Researcher: The target is a TonB C-terminal domain-containing protein from Alphaproteobacteria.

Target sequence: MRKGHALVGLAVLTTAVRGAAAQTPQLPLNTLNEVSAALRACWVPPPIDQSRAGMQITVQMSFRRNGELFGHPRITFESAGASDDERLAYRVAVAKMIKRCAPLPFSNALGNALAGRPFTIRLIDHRKLREAGNVP

Starting nanobody, numbered sequentially along its chain: QVQLVESGGGLVQPGGSLRLSCAASRSVSSMITVGWYRQAPGKERESVASHLIGAPARYADSVKGRFTISRDNAKNTVYLQMNSLKPEDTAVYYCTTWDLRLNSESWGQGTQVTVSS

In silico complex, binder last:
């Protein structure tokens, strides 16, 4: 009795082997400026309807020698006049930035120098500044 | 402030298992980072396990493969499952969280784990 052997063909979704696709090599980070640039590349501000023009948020973090987040991030500055909802939206965006970027690919020398020490980055949402500046 | 209360510690023989619980006064699904630390007598407090929401959990090399951190949103609780316990795991274990809305970290008072034959 043949029973729909065509369904066996669907198991050929061996395209799930994309996990075997070459992992993109990450260039080691050697300097604090490179750490900042790497984190900013992961930074995505909140959705527009939750955002505030020119919002700034400063985050202090620590990393393990291997670039993993160590401890909790701390928000040390948020733009004056930001509402509670705006502050929360930007704090969520910071959490997502860390998730996208950690672990950072520290060189051995940078990891040894930076491990456990506070690192601070200021993030700015530039998007609505252009819209506000274009008001006729 | 988030209040955190650890429980589930105790005396256990080498090779045994314990599950630590950390009951939180706010929803654990909104806590961005949670972690377990331990401090043995005369030693510095050290990270054991951590979990950034939405990311894989991370573990100290000394406990990797034996310990598992998890969250239960329905019970507002963070867990540390500890298997294949060794005498060097003897310590006070602390739960810690960072609360987005309060922009603050919180720590429990700790629970003692003793592994001895």
């Amino acid at each position: 009795m043949r029973k729909g052997h065509a369904l066996v063909g669907l198991a050929v979704l061996t395209t799930a082997v994309r996990g075997a696709a070459a992992q993109t090599p990450q260039l080691p980070l050697n300097t604090l400026n490179e750490v900042s640039a790497a984190l900013r590349a992961c930074w995505v501000p909140p959705p527009i309807d939750q955002s505030r023009a020119g919002m700034q948020i400063t985050v202090q973090m620590s990393f393990r020698r291997n670039g993993e987040l160590f401890g909790h991030p701390r928000i040390t500055f948020e733009s004056a006049g930001a509402s509670d909802d705006e502050r929360l939206a930007y704090r969520v965006a910071v959490a997502k930035m860390i998730k996208r970027c950690a672990p950072l690919p520290f060189s051995n020398a940078l990891g040894n120098a930076l491990a456990g020490r506070p690192f601070t980055i200021r993030l700015i949402d530039h998007r609505k500044l252009r819209e506000a500046g274009n008001v006729p | 402030q988030v209040q955190l209360v650890e429980s589930g510690g105790g005396l256990v023989q080498p090779g045994g298992s314990l599950r630590l619980s950390c009951a939180a006064s706010r929803s654990v699904s909104s806590m961005i980072t949670v972690g377990w630390y331990r401090q043995a007598p005369g030693k510095e407090r050290e990270s054991v396990a951590s979990h950034l929401i939405g990311a894989p959990a991370r573990y100290a090399d000394s406990v990797k493969g034996r310990f598992t951190i998890s969250r239960d949103n329905a019970k507002n609780t963070v867990y540390l499952q500890m298997n294949s316990l060794k005498p060097e795991d003897t310590a006070v274990y602390y739960c810690t969280t960072w609360d987005l809305r309060l922009n603050s970290e919180s720590w429990g008072q700790g629970t003692q784990v003793t592994v001895s034959s």

Modeller: All structures and effects on binding discussed here are computed, not measured.

Researcher: What do I32L and E105Q do together?

Modeller: Predicted binding is much weaker. In the parent, here the starting design, I32 in CDR1 rests against target A95, while E105 in CDR3 lies against target H72 and forms a salt bridge with R74. Glutamine lacks the charge for that bridge, but the variant has no reliable pose, and the two effects cannot be separated here.

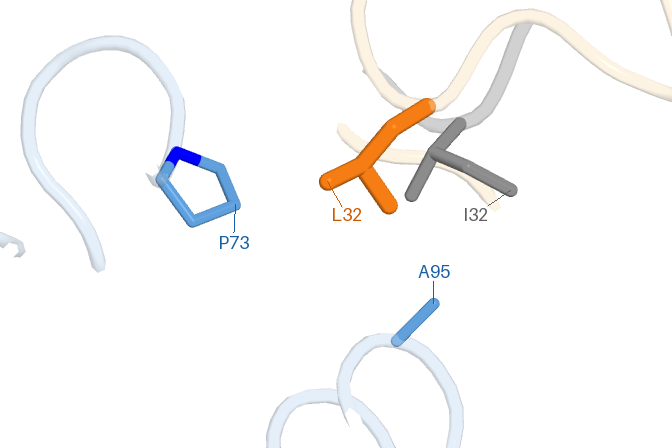
I32L near target P73 and A95, with the old side chain gray, the new one orange and target residues blue. Dashes in these pictures mark polar contacts in a single prediction; only those that persist from model to model count as bonds in the text.

Researcher: What about G54N in CDR2?

Modeller: This is a poorer predicted binder. The backbone of G54 hydrogen-bonds to target K99. Glycine allows backbone shapes that other residues adopt less easily, so asparagine may disturb the loop, though the variant's placement is too uncertain to tell.

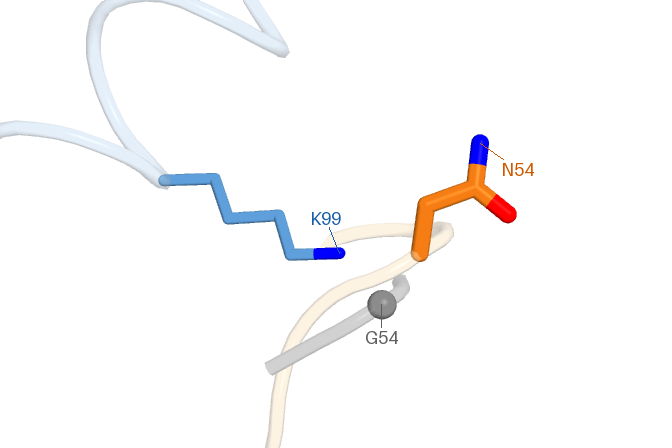
G54N beside target K99.

Researcher: And N103G in CDR3?

Modeller: It makes predicted binding far weaker. N103 hydrogen-bonds to the backbone of target I75, in a strand, and sits against I75 and R91. Glycine has no side chain to do either job, which may explain why no dependable pose emerges.

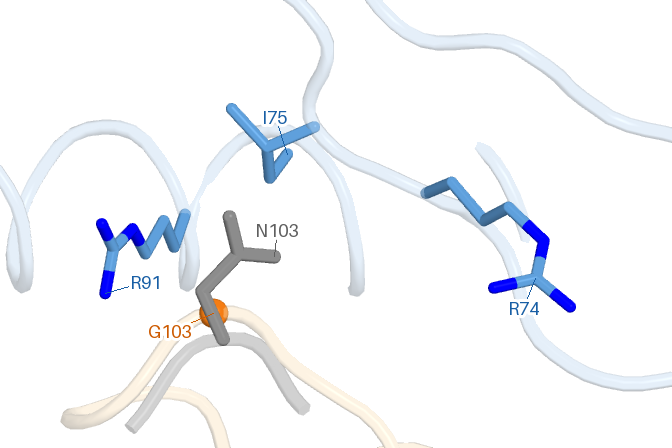
N103G with target R74, I75 and R91.

Researcher: How does a variant with L52F, R101S and E105R fare?

Modeller: It is a much poorer predicted binder, with no settled pose. The parent's L52 in CDR2 leans on target I98 and K99, and the backbone of R101 in CDR3 hydrogen-bonds to target R91. E105R puts a positive charge where the partner was target R74. Repulsion is plausible, but any of the substitutions could contribute.

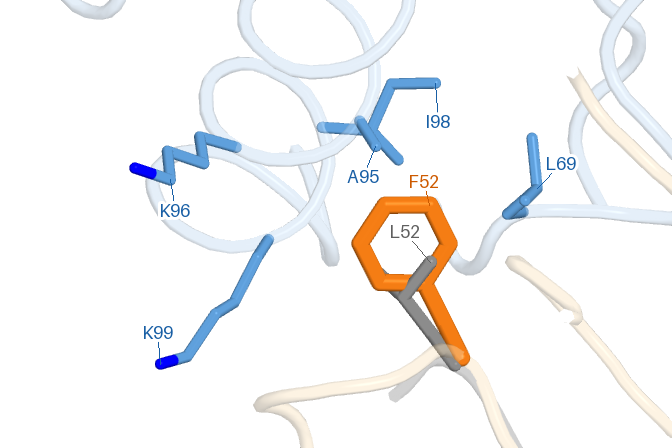
L52F near target A95, I98 and K99, with the variant overlaid on the parent's pose.

Researcher: Suppose CDR3 takes T96R, R101S and E105A.

Modeller: Predicted binding becomes much weaker. T96 nestles against target H72 and hydrogen-bonds to it, a spot where a long arginine may not fit. Alanine also removes the acid that pairs with target R74. With the pose uncertain, neither explanation can be singled out, nor R101S excluded.

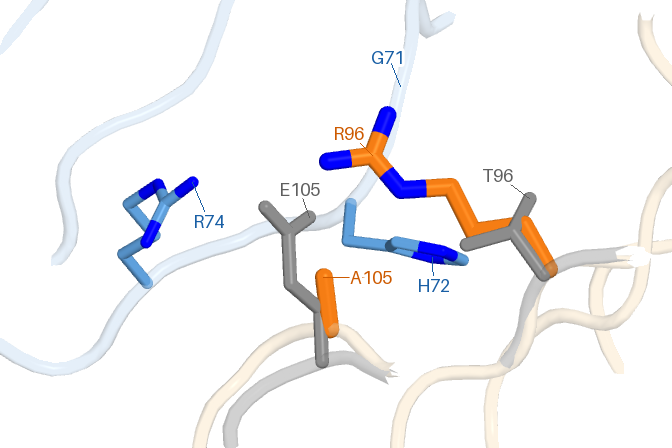
E105A and T96R near target H72 and R74, superimposed on the parent's pose.

Researcher: What happens with T96Q and W98Q?

Modeller: The result is a far poorer predicted binder that cannot be placed reliably. The parent's W98 in CDR3 covers target H72, P73 and I75 and hydrogen-bonds to the P73 backbone. Flexible, polar glutamine offers no comparable flat surface, and at 96 it may overshoot threonine's short reach to H72.

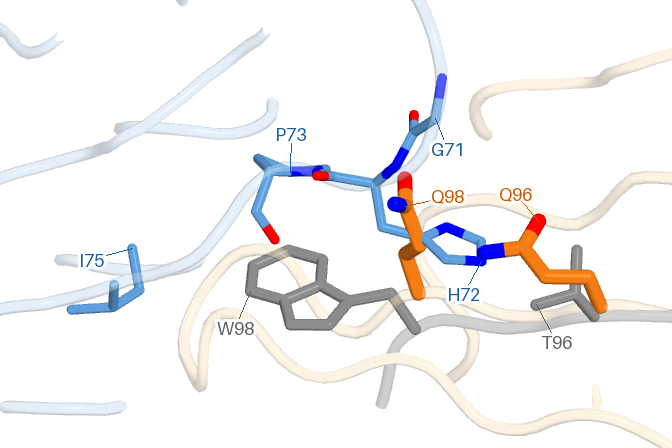
W98Q and T96Q near target H72, P73 and I75, overlaid on the parent's pose.

Researcher: And R101Y with E105N?

Modeller: Predicted binding is far weaker, and the pose is unresolved. Tyrosine could in principle keep the backbone hydrogen bond to target R91, but its ring might shift the loop. Asparagine is shorter than glutamate and cannot form a salt bridge with target R74. Either could matter.

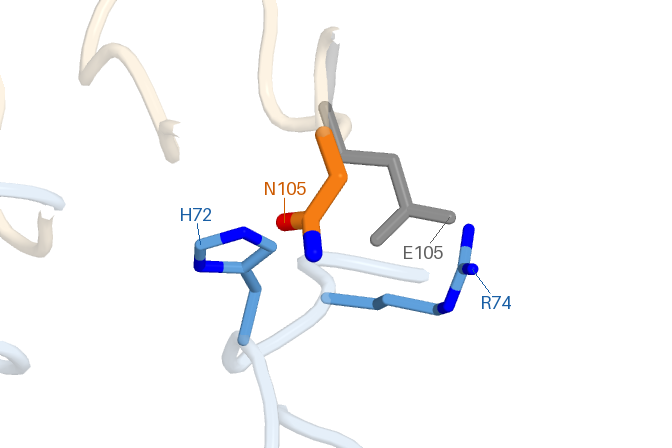
E105N near target H72 and R74, superimposed on the parent's pose.

Researcher: What does I32L do alone?

Modeller: It gives a better predicted binder, which becomes the parent. Leucine keeps the contact with target A95 and also reaches P73. It branches farther from the backbone than isoleucine, which seems to suit this nonpolar patch between helix and loop. That points to E105Q, alone or in combination, as the problem in the earlier pair.

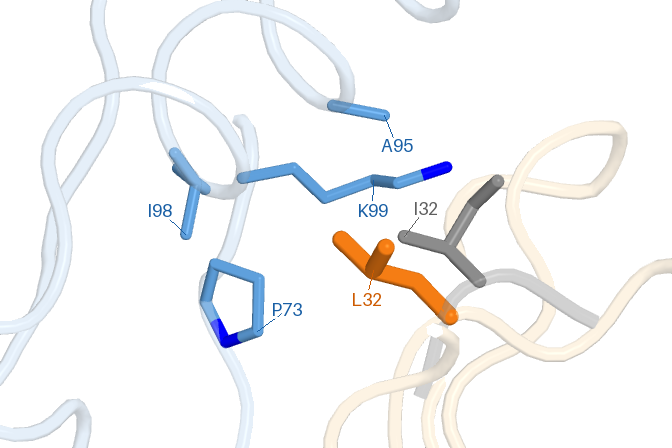
I32L among target P73, A95, I98 and K99.

Researcher: What comes of adding R58N and W98Y?

Modeller: Predicted binding is much stronger, and both are carried forward. R58 in CDR2 formed a salt bridge with target E68, whereas asparagine only grazes R64, E68 and L69. Tyrosine keeps an aromatic ring against target H72 and P73, but loses tryptophan's I75 contact and its hydrogen bond to the P73 backbone. The bridge from binder E105 to target R74 also disappears. These losses do not explain the gain, and neither substitution can be credited alone.

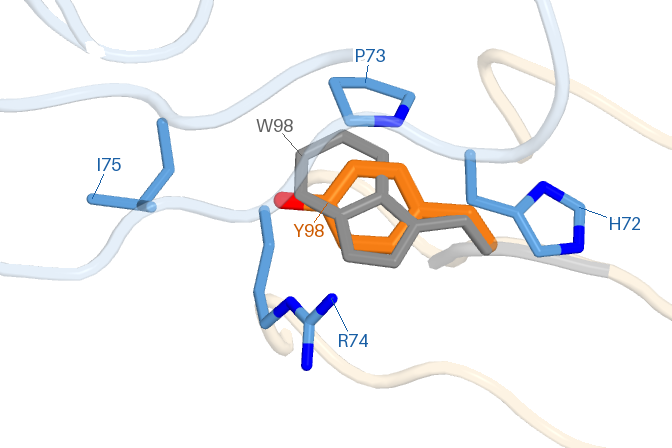
W98Y near target H72, P73 and I75, with the old binder overlaid on the new pose.

Researcher: How about L52F by itself?

Modeller: Predicted binding is essentially unchanged, so the parent stays. Leucine now rests only on target K99, while the larger phenylalanine reaches L69, A95, I98 and K99. Binder E105 regains its bridge to target R74, but binder S50 loses a hydrogen bond to target R64. The gains and the loss may offset each other.

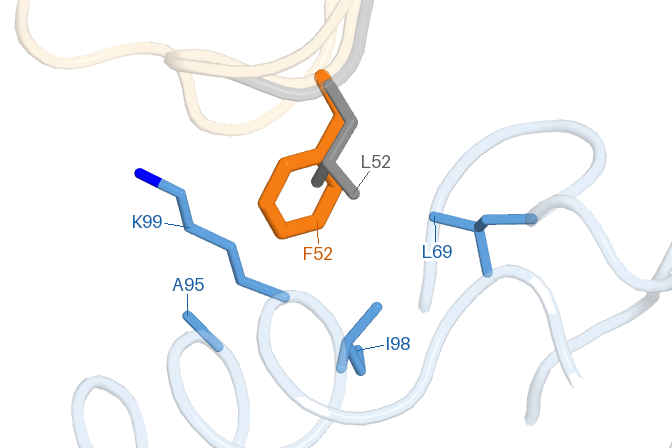
L52F among target L69, A95, I98 and K99.

Researcher: And S50K in CDR2?

Modeller: That variant is a much poorer predicted binder, without a trustworthy pose. The parent's small serine hydrogen-bonds to target R64. Lysine would bring both bulk and positive charge close to that arginine, so crowding or repulsion is a likely cause.

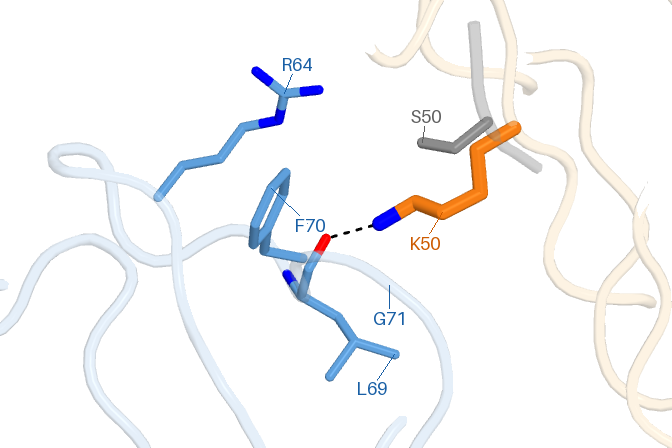
S50K near target R64, L69, F70 and G71.

Researcher: What about T33N, Y98T and R101V together?

Modeller: They leave predicted binding far weaker. In the parent, T33 in CDR1 hydrogen-bonds to target H72, Y98 covers H72 and P73, and R101 lies against target L88 while its backbone bonds to R91. Threonine at 98 removes the ring, as glutamine did, but the other substitutions also alter contact residues, and no reliable pose distinguishes their effects.

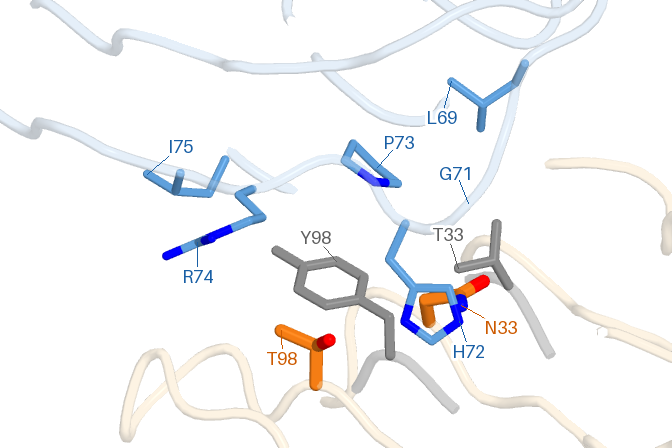
T33N and Y98T near target G71, H72 and P73.

Researcher: How does L52F do alongside A55L and S104E?

Modeller: With these, predicted binding is stronger, and this variant becomes the parent. F52 trades leucine's contact with target K99 for A95 and I98. In CDR2, L55 now meets K99, where alanine had no lasting contact. Position 104 in CDR3 makes no consistent contact before or after. Framework S47 gains hydrogen bonds to target R64, while binder S50 gives up its own and settles against target F70. Since L52F alone made little difference, broader coverage of the helix by F52 and L55 together is a plausible reason, though S104E may contribute.

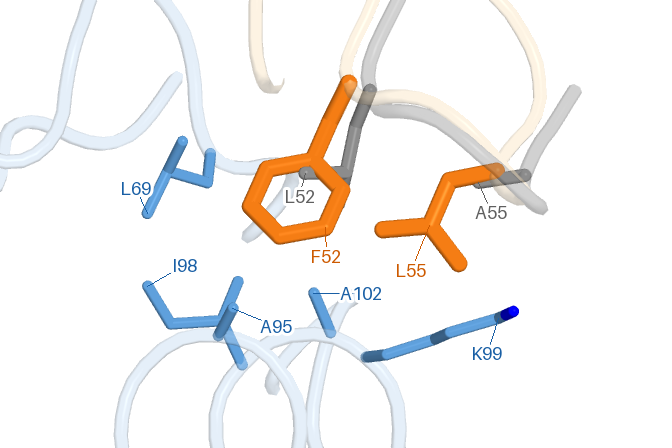
L52F and A55L near target A95, I98 and K99.

Researcher: What follows from F52A, Y59D and N103Q?

Modeller: A far poorer predicted binder, in a different pose. Alanine loses the ring's contacts with target A95 and I98 and only brushes K99. In CDR2, Y59 had a faint contact with target R64, and aspartate has no steady partner. Q103 keeps the hydrogen bond to the target I75 backbone and lies against R74 and I75. Lost hydrophobic packing may be responsible, but it is not isolated.

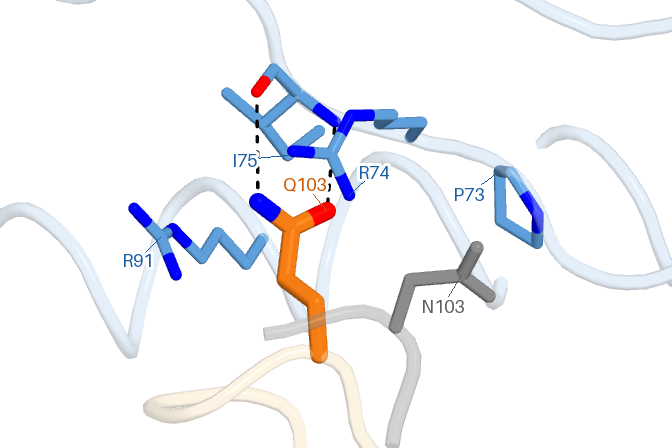
N103Q near target R74 and I75, with the old binder overlaid on the new pose.

Researcher: And N103F alone?

Modeller: Predicted binding is much weaker, with no clear placement. Phenylalanine's side chain cannot replace asparagine's hydrogen bond to the target I75 backbone. Together with the glycine result, this suggests that the position needs a suitably sized polar group.

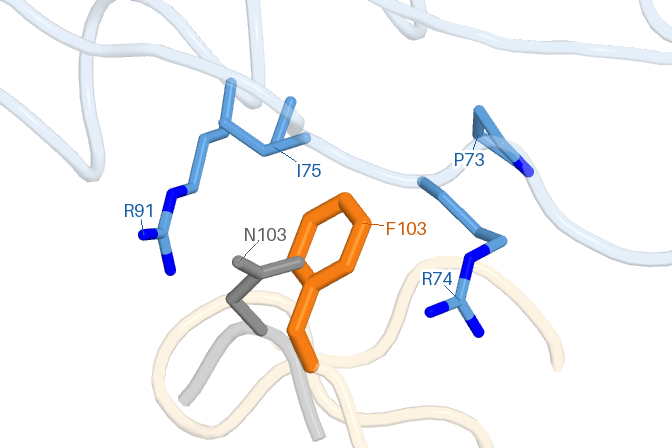
N103F near target R74, I75 and R91.

Researcher: What do L55F and T97I give?

Modeller: They give a much poorer predicted binder whose pose is uncertain. L55 rests on target K99, and T97 in CDR3 now only skims target H72. Both replacements are larger and might crowd the interface or reshape their loops, but the contacts do not identify a cause.

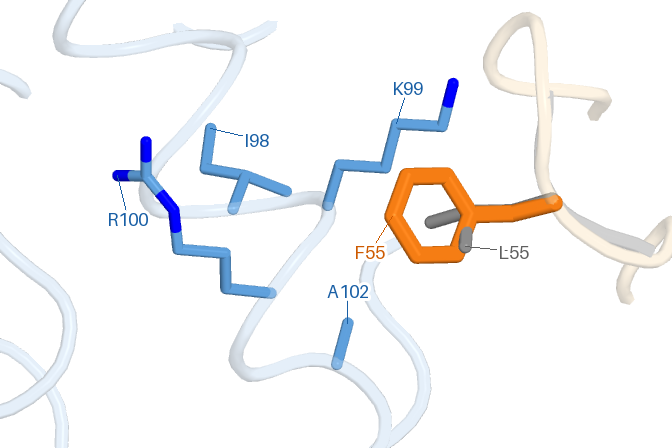
L55F near target I98 and K99, superimposed on the parent's pose.

Researcher: And L55I?

Modeller: Predicted binding stays about the same, so leucine is kept. Isoleucine holds the contact with target K99 and adds I98. Either branched hydrocarbon seems able to lie along the nonpolar stem of that lysine.

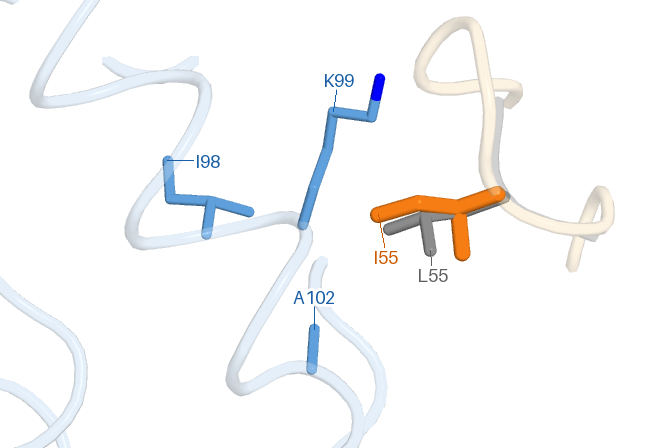
L55I beside target I98 and K99.

Researcher: What about T33R, L100I and N103D?

Modeller: That combination makes predicted binding far weaker and leaves no dependable pose. Arginine is much larger than the threonine bonded to target H72. Isoleucine reshapes the CDR3 side chain resting on target R91 and V92. Aspartate lacks the amide hydrogens that asparagine can donate to the target I75 backbone. Their separate effects are unknown.

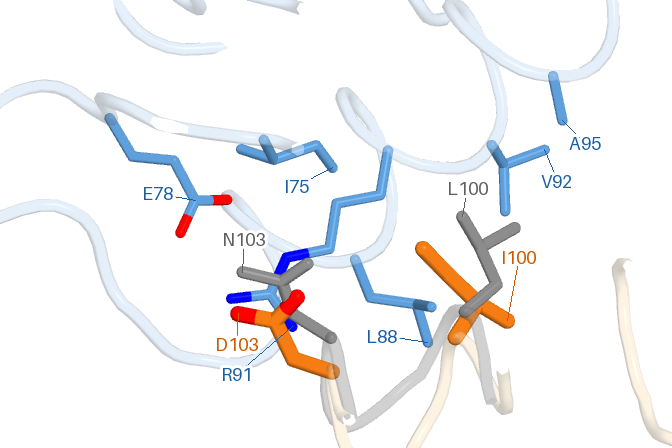
L100I and N103D near target I75, R91 and V92, overlaid on the parent's pose.

Researcher: Which design comes out best overall?

Modeller: The one carrying I32L, L52F, A55L, R58N, W98Y and S104E. It is a far better predicted binder than the start, and its modelled interface is confident.

Final sequence: QVQLVESGGGLVQPGGSLRLSCAASRSVSSMLTVGWYRQAPGKERESVASHFIGLPANYADSVKGRFTISRDNAKNTVYLQMNSLKPEDTAVYYCTTYDLRLNEESWGQGTQVTVSS

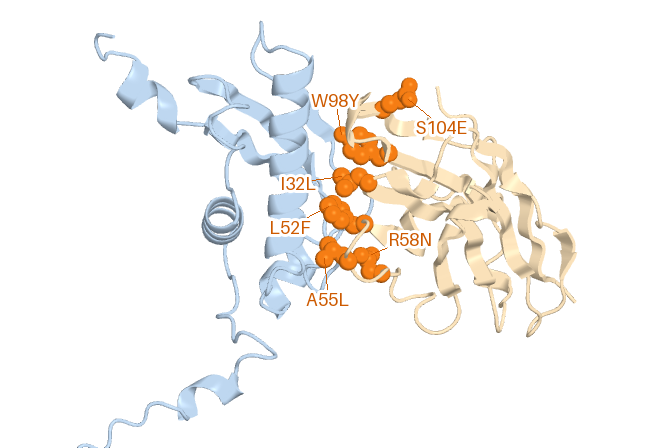
The whole final complex, with the target pale blue, the binder pale orange and side chains that differ from the start as orange spheres.

Researcher: What does this target want from a binder?

Modeller: The predictions favor a ring and small polar groups around target H72 and P73: binder Y98 covers both, while T33 and T96 hydrogen-bond to H72. They also favor hydrophobic side chains along the target helix, with L32 on A95 and neighboring loop residue P73, F52 on A95 and I98, leucine or isoleucine at 55 on K99, and L100 on R91 and V92. Binder R101 adds packing against target L88.

Polar contacts complete the final model. Binder N103 bonds to the target I75 backbone, while S47, S50 and N58 engage the target loop from R64 to G71. Binder D61 pairs with target R65, and E105 with R74. That last bridge comes and goes, yet every variant replacing E105 has much weaker predicted binding, always alongside other substitutions.

The clearest things to avoid are lysine at binder position 50, asparagine at 54, and glycine or phenylalanine at 103. Less certainly, because the substitutions come in groups, the predictions favor keeping a ring at 98, a sizeable hydrophobic residue at 52 and the threonines at 33 and 96.